Shaping a minibinder for an SH3 domain-binding glutamic acid-rich-like protein

A lone tyrosine stands on a helix in the site we want to bind, with a leucine, a glutamate and two arginines for neighbours. Two loops and the start of another helix make up most of the remaining surface. The target is the SH3 domain-binding glutamic acid-rich-like protein from Acanthomorphata, and our 93-residue minibinder faces it with its first two helices. Every structure and binding effect here is computed, and none has been measured.

Target sequence: MVIKVYIASSSGSVAVKKHQQEVVGFLEANRISFQEVDITMLEEQRLWMYRNIPQDRQPEKGNPLPPQIFNEDHYCGDYEDFFQSKENNTVFAFLGLSSQTSVKDSES

Starting binder: SPEEYAREVIELIKNLVDGVLDEPLEYMDFYIHEIHSLFTIGKKKGFAESLFESVINRVKEAIEELKRRGGEDARIRAKGLEDLLQKLREILQ

Predicted structure:
């Protein structure tokens, strides 16, 4: 399974940058494996992100804001969804991961 | 299809203009940056010129709406779109 976090490194929005940093920082601090997908540089990935957010989860006006979180092709949610999952201690369920912690390959 | 792809991109751009009009001001710079980026992609991909004209017209309409609203918030939004409009015209040249 690969968790993907869609981000915009050159967004121009302080709020968007802050939300992206909070998601990425949390995943790193908890050693959850993930990839950053920077839509600033990856035009086709930007369009893929917009297409693959379920229609009923998209905003009424504007387009979905980064960060957007997927587990492979399955949409997990946006910053607000992530924040709620963190507040409720349900982040692994939100990411579609088992109750097992992510660990480095550590058979040393 | 190429035509369906072009329409999808133009729809995304117009949704972003609506966002500049009506979403919280803290997200305006993201929306403006995205409009510029998607418009640039459309130019690179050779979209029909009428599609770009429709975006230009929508941005102009949005600016006029903001000027009718008045107030500091609308002036900030209108300034952002006016700056964007100049950049979009430069892309078309």
């Amino acid at each position: 399974m690969v968790i993907k976090v869609y981000i915009a490194s050159s967004s121009g929005s302080v709020a968007v940058k802050k939300h992206q940093q909070e998601v990425v920082g949390f995943l790193e601090a908890n050693r959850i494996s993930f990839q950053e997908v920077d839509i600033t540089m990856l035009e086709e990935q930007r369009l893929w992100m917009y297409r693959n957010i379920p229609q009923d989860r998209q905003p009424e006006k504007g387009n979905p804001l980064p960060p957007q979180i997927f587990n492979e092709d399955h949409y997990c949610g946006d910053y607000e969804d992530f924040f709620q999952s963190k507040e409720n201690n349900t982040v692994f369920a939100f990411l579609g991961l088992s109750s097992q912690t992510s660990v480095k390959d550590s058979e040393s | 299809s190429p035509e369906e792809y072009a329409r999808e991109v133009i729809e995304l751009i117009k949704n972003l203009v609506d966002g500049v009009l009506d979403e919280p001001l803290e997200y305006m710079d993201f929306y403006i940056h995205e409009i510029h980026s998607l418009f640039t992609i459309g130019k690179k991909k050779g979209f029909a010129e009428s599609l770009f004209e429709s975006v230009i017209n929508r941005v102009k309409e949005a600016i006029e709406e903001l000027k009718r609203r008045g107030g500091e918030d609308a002036r900030i939004r209108a300034k952002g779109l006016e700056d964007l409009l100049q950049k979009l015209r430069e892309i078309l040249q």

Each step makes substitutions in the incumbent, the best binder so far. Target residues are marked as such, and all others belong to the binder.

We begin with S37Q on helix 2, where Ser37 hydrogen-bonds to the target's Arg46. Tell me whether this variant gains or loses affinity.

Result: Neither; predicted affinity is about unchanged, and the incumbent stays. Gln37 only grazes the target's Arg46, and Phe30 loses contact with the target's Val16. The longer polar side chain seems to offer nothing here.

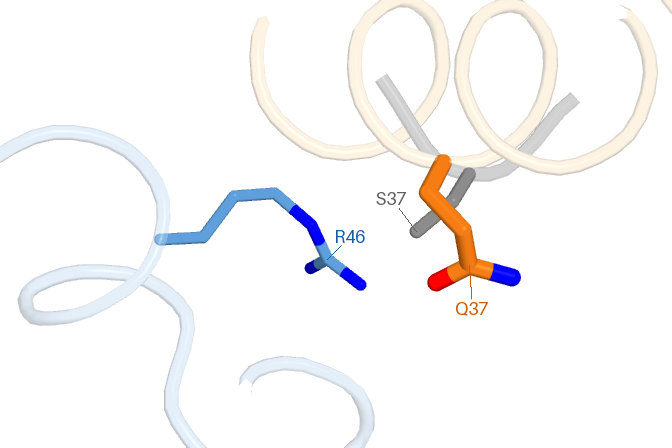
S37Q beside the target's Arg46, with the old side chain gray, the new one orange and target residues blue. In every panel, a dashed line is a polar contact in that particular model; the text counts only contacts that most of the models share.

Take Y27E, D29R and I41V together on helix 2. Tyr27 lies against the target's Ala15, Val16 and Leu65, Asp29 against its Gly12, and Ile41 against its Glu43. Is binding lost?

Result: Yes, predicted binding declines, and the set is dropped. The variant cannot be placed reliably on the target. Putting a charge against a nonpolar patch at position 27 is a plausible cause, but the three effects cannot be separated.

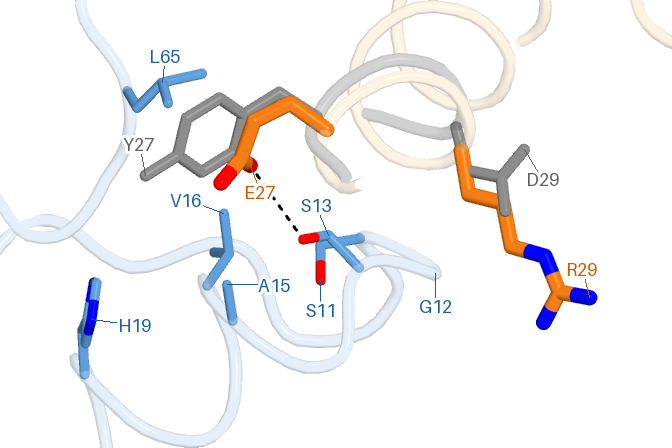
Y27E and D29R near the target's Gly12, Ala15, Val16 and Leu65.

Now consider E8W, L38Q and I41Y. Glu8 on helix 1 forms a salt bridge with the target's Arg51, while Leu38 and Ile41 on helix 2 touch its Arg46 and Glu43, respectively. True or false: these substitutions weaken the binder.

Result: True, it is predicted to become weaker, so none is kept. No trustworthy bound arrangement emerges. Removing the salt bridge may contribute, though the other substitutions could matter as much.

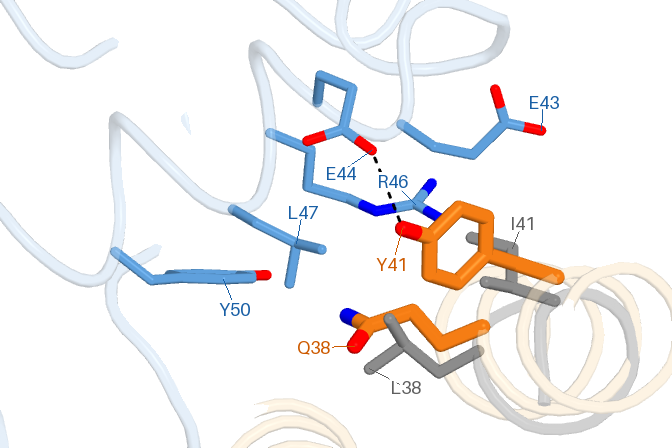
I41Y and L38Q near the target's Glu43, Arg46 and Leu47.

E34Y replaces a helix 2 glutamate that rests against the target's Arg46, pairs with its charge and hydrogen-bonds to the target's Tyr50. Tell me if this compromises binding.

Result: Yes, modelled binding is compromised, and Glu34 stays. The new contacts are uncertain, but a bulky, neutral tyrosine cannot form a salt bridge and probably fits this polar spot poorly.

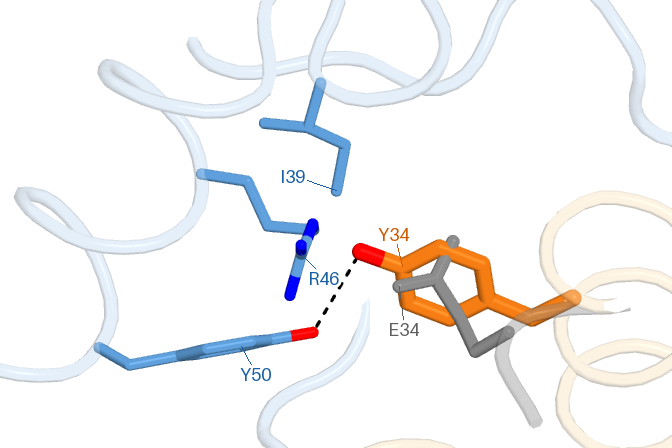
E34Y with the target's Ile39, Arg46 and Tyr50.

F30H changes a ring on helix 2 that nestles among the target's Ser11, Val16, Leu65 and Pro66. Is that bad news for binding?

Result: No, the prediction is neutral news, and the incumbent keeps Phe30. Histidine may partly stand in as another flat ring, but its placement is too doubtful to say that the contacts survive.

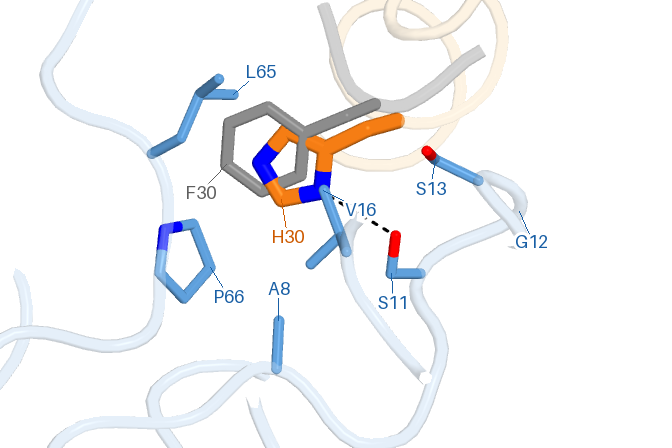
F30H among the target's Ser11, Val16, Leu65 and Pro66.

E8I, L12S and H33F span both helices. Glu8 pairs with the target's Arg51, while Leu12 leans on its Tyr50 and makes a backbone hydrogen bond to its Asn63. His33 hydrogen-bonds to the target's backbone at Ser10. Do these substitutions leave binding intact?

Result: No, they impair predicted binding and are discarded. Without a dependable model of the complex, lost charge pairing, reduced nonpolar contact and a missing hydrogen bond all remain candidate causes.

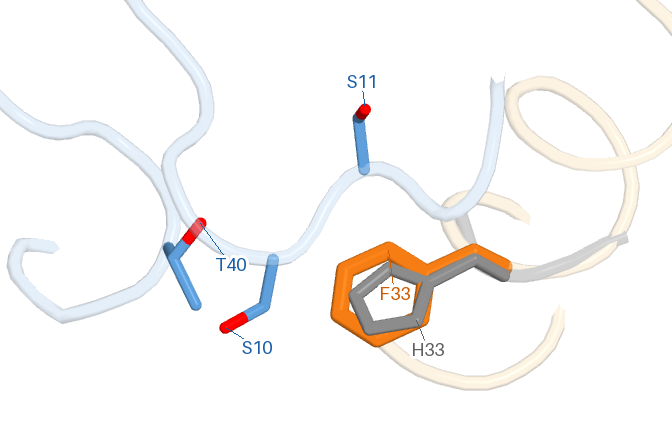
H33F near the target's Ser10, Ser11 and Thr40.

Next come E26Y, D29Q and F30H, early in helix 2. Glu26 makes a backbone hydrogen bond to the target's Ser13 and touches its Ala15. Asp29 meets the target's Gly12, and Phe30 sits among its Ser11, Val16, Leu65 and Pro66. Does the variant gain or lose affinity?

Result: It loses predicted affinity and is set aside, with its position on the target unresolved. Since F30H alone changes little, suspicion falls on the other two substitutions or on the combination.

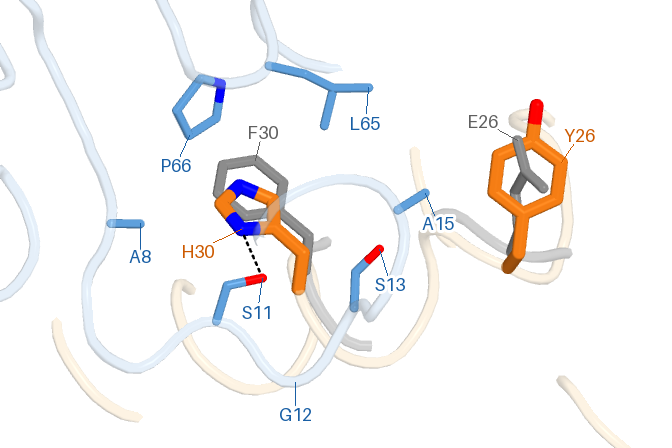
F30H and E26Y near the target's Ser11, Ser13, Ala15 and Leu65.

L16D puts aspartate on helix 1, where leucine rests against the target's loop residue Asn63. Is binding lost?

Result: No, a large gain is predicted, and this becomes the incumbent. Asp16 hydrogen-bonds to the target's Asn63, whose amide probably suits a carboxylate better than a hydrocarbon. Meanwhile Glu34 settles against the target's Tyr50 and gives up its packing and salt bridge with the target's Arg46, so that bridge appears dispensable here.

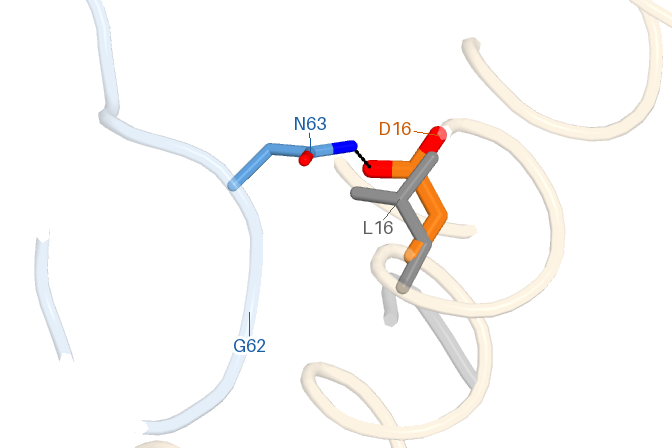
L16D beside the target's Gly62 and Asn63.

R77K lies on helix 4, where Arg77 has no lasting contact with the target. True or false: it makes a weaker binder.

Result: False; computed binding barely shifts, and Arg77 stays. Lys77 makes no lasting contact either, and keeping the same charge away from the interface presumably changes little.

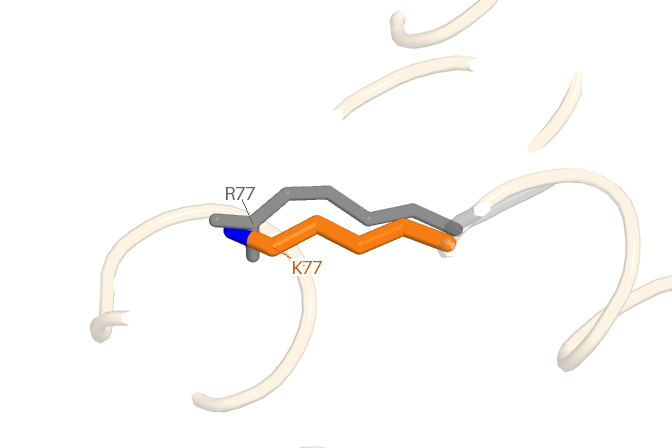
R77K, with no target residue close enough to be drawn.

Consider E11D, H33N and S37Q. In the incumbent, Glu11 on helix 1 has no regular target partner, His33 rests on the target's Ser11, and Ser37 hydrogen-bonds to its Arg46. Tell me if this set compromises binding.

Result: It doesn't; it strengthens predicted binding, and all three join Asp16 in the incumbent. Asn33 hydrogen-bonds to the target's backbone at Ser10 and Ser11, Gln37 keeps the bond to its Arg46, and Asp11 remains unengaged. The target's Arg46 regains its salt bridge with Glu34 but loses contact with Leu38. A small amide may suit the loop's exposed backbone, though no single substitution can take the credit.

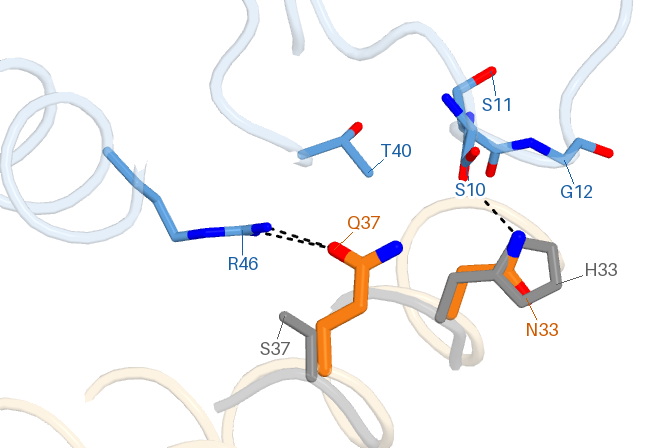
H33N and S37Q with the target's Ser10, Ser11 and Arg46.

Q37Y replaces that new glutamine, which hydrogen-bonds to the target's Arg46. Is this bad news for binding?

Result: Yes, modelled binding suffers, and Gln37 stays. Tyr37 lies against the target's Arg46 and hydrogen-bonds to its backbone at Glu43, while Glu34 stops packing against its Tyr50. The arginine may prefer the hydrogen bond that serine or glutamine can supply.

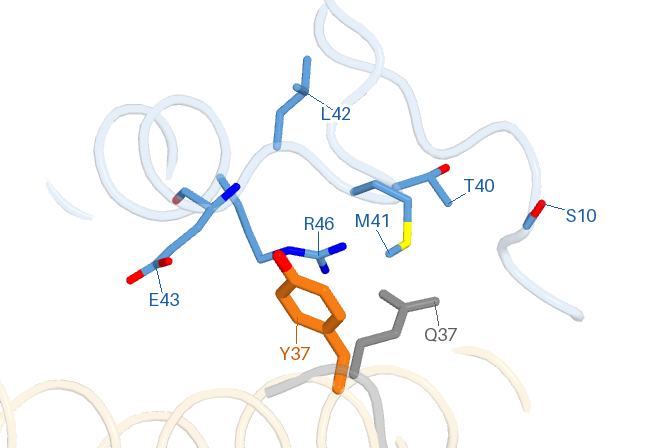
Q37Y near the target's Glu43 and Arg46.

N33Y puts a ring where Asn33 hydrogen-bonds to the target's backbone at Ser10 and Ser11. Does it leave binding intact?

Result: Yes, predicted binding is essentially untouched, and the incumbent stands. Tyr33 lies against the same two serines. Phe30 and Leu38 regain contact with the target's Val16 and Arg46, respectively, while Asp22 loses its salt bridge to the target's Lys61. Added packing may offset the lost polar bonds.

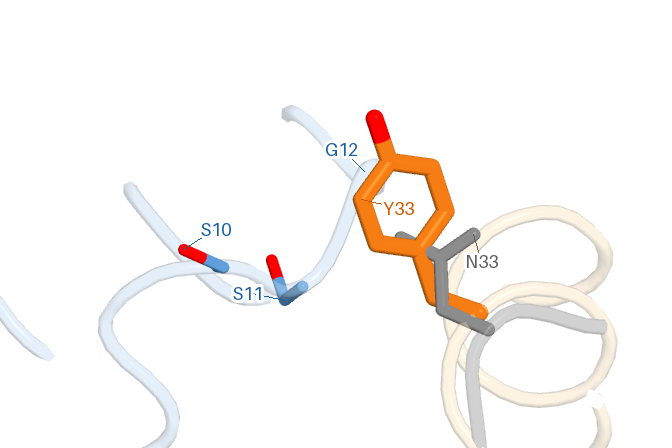
N33Y beside the target's Ser10, Ser11 and Gly12.

I41K brings a positive charge to where Ile41 touches the target's Glu43. Tell me whether the variant gains or loses affinity.

Result: It loses a great deal of predicted affinity, and Ile41 stays. Lys41 does form a salt bridge with the target's Glu43 and a hydrogen bond to its backbone at Met41, and Leu12 gains contact with its Leu47. However, Phe30 and Asn33 lose their hydrogen bonds to the target's Ser11 backbone, and Glu34 loses its packing against the target's Tyr50. The new pairing may come at the cost of unsettling the rest of helix 2.

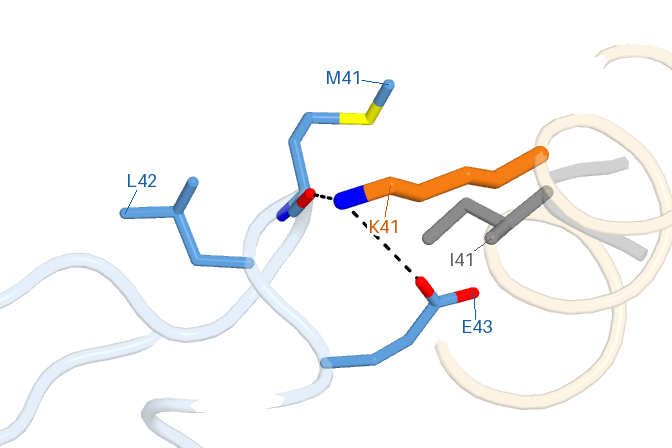
I41K near the target's Met41, Leu42 and Glu43, with the old binder laid onto the new pose.

L12Q changes the helix 1 leucine that leans on the target's Tyr50 and makes a backbone hydrogen bond to its Asn63. Is binding lost?

Result: Yes, computed binding declines steeply, and Leu12 stays. Gln12 keeps both contacts and adds a hydrogen bond to the target's Asn63, while Leu38 meets its Arg46 again. These contacts do not explain the loss. Perhaps stripping water from an amide beside the tyrosine ring costs more than the new bond repays.

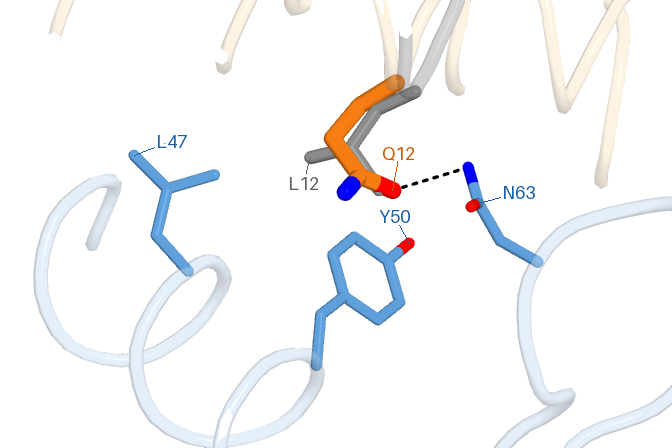
L12Q with the target's Leu47, Tyr50 and Asn63.

E23Q removes a charge in the loop between helices 1 and 2, where Glu23 rests against the target's Lys61. True or false: it weakens the binder.

Result: False, it is predicted to bind more strongly and becomes the incumbent. Gln23 hydrogen-bonds to the backbone of the target's Lys61. That lysine gains contact with Asp18 and loses its salt bridge with Asp22. Unlike a carboxylate, an amide can donate a hydrogen bond to a backbone carbonyl, which may explain the gain.

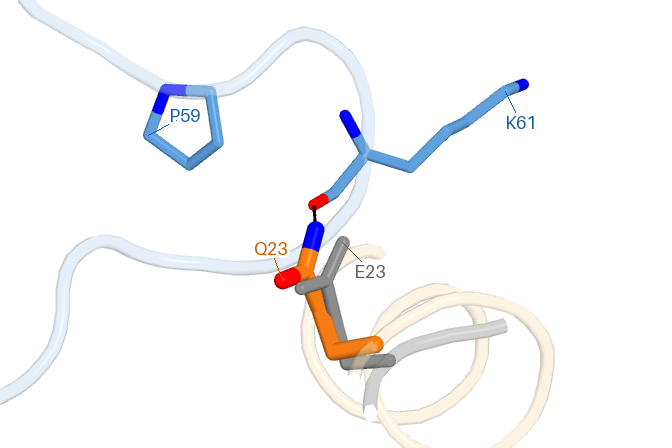
E23Q near the target's Pro59 and Lys61.

K45A shortens a helix 2 lysine that forms a salt bridge with the target's Glu43. Tell me if it compromises binding.

Result: No, predicted binding is intact, and the incumbent keeps Lys45. Ala45 has no lasting target contact, suggesting that the bridge is worth little, as is common for charge pairs exposed to water.

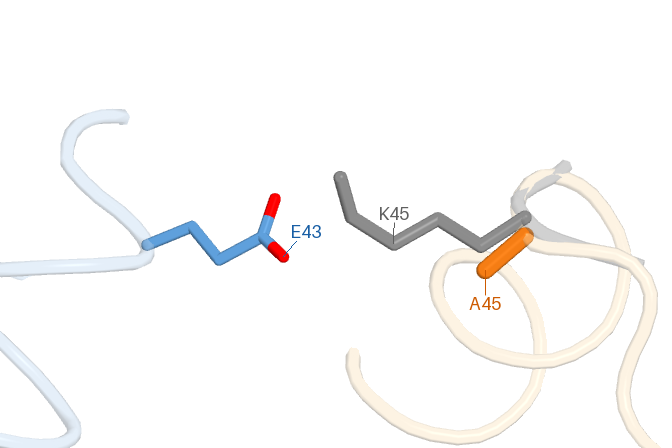
K45A with the target's Glu43.

The best design overall carries E11D, L16D, E23Q, H33N and S37Q. It is predicted to bind far better than the starting binder, and its interface is modelled with confidence.

Final binder: SPEEYAREVIDLIKNDVDGVLDQPLEYMDFYINEIHQLFTIGKKKGFAESLFESVINRVKEAIEELKRRGGEDARIRAKGLEDLLQKLREILQ

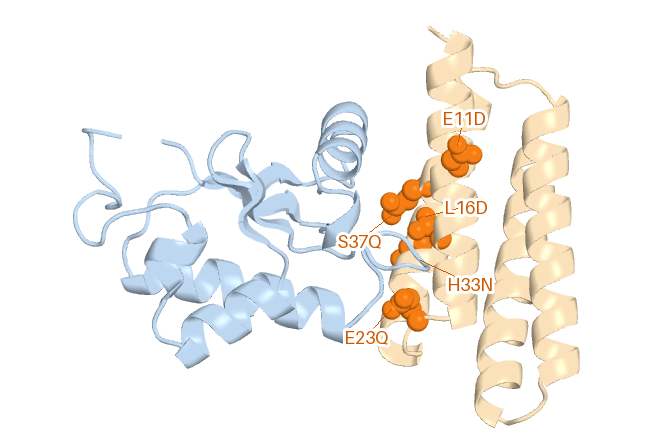
The whole final complex, with the target pale blue, the binder pale orange and side chains that differ from the start as orange spheres.

So what does this target want? Along the target's loop bearing Lys61 and Asn63, the predictions favor hydrogen-bonding partners: aspartate at binder position 16 above all, and glutamine at 23. Around the target's Tyr50 and Arg46, they favor nonpolar leucine at binder position 12, glutamate at 34, and glutamine or serine at 37. Position 33 accepts either asparagine or tyrosine against the target's serine loop. The rings of Tyr27 and Phe30 cover the patch around the target's Leu65, though neither is shown to be essential by itself.

The predictions argue against glutamine at binder position 12, tyrosine at 34 or 37, and lysine in place of Ile41. They favor a new hydrogen bond or salt bridge only when the side chain making it also suits the surrounding interface.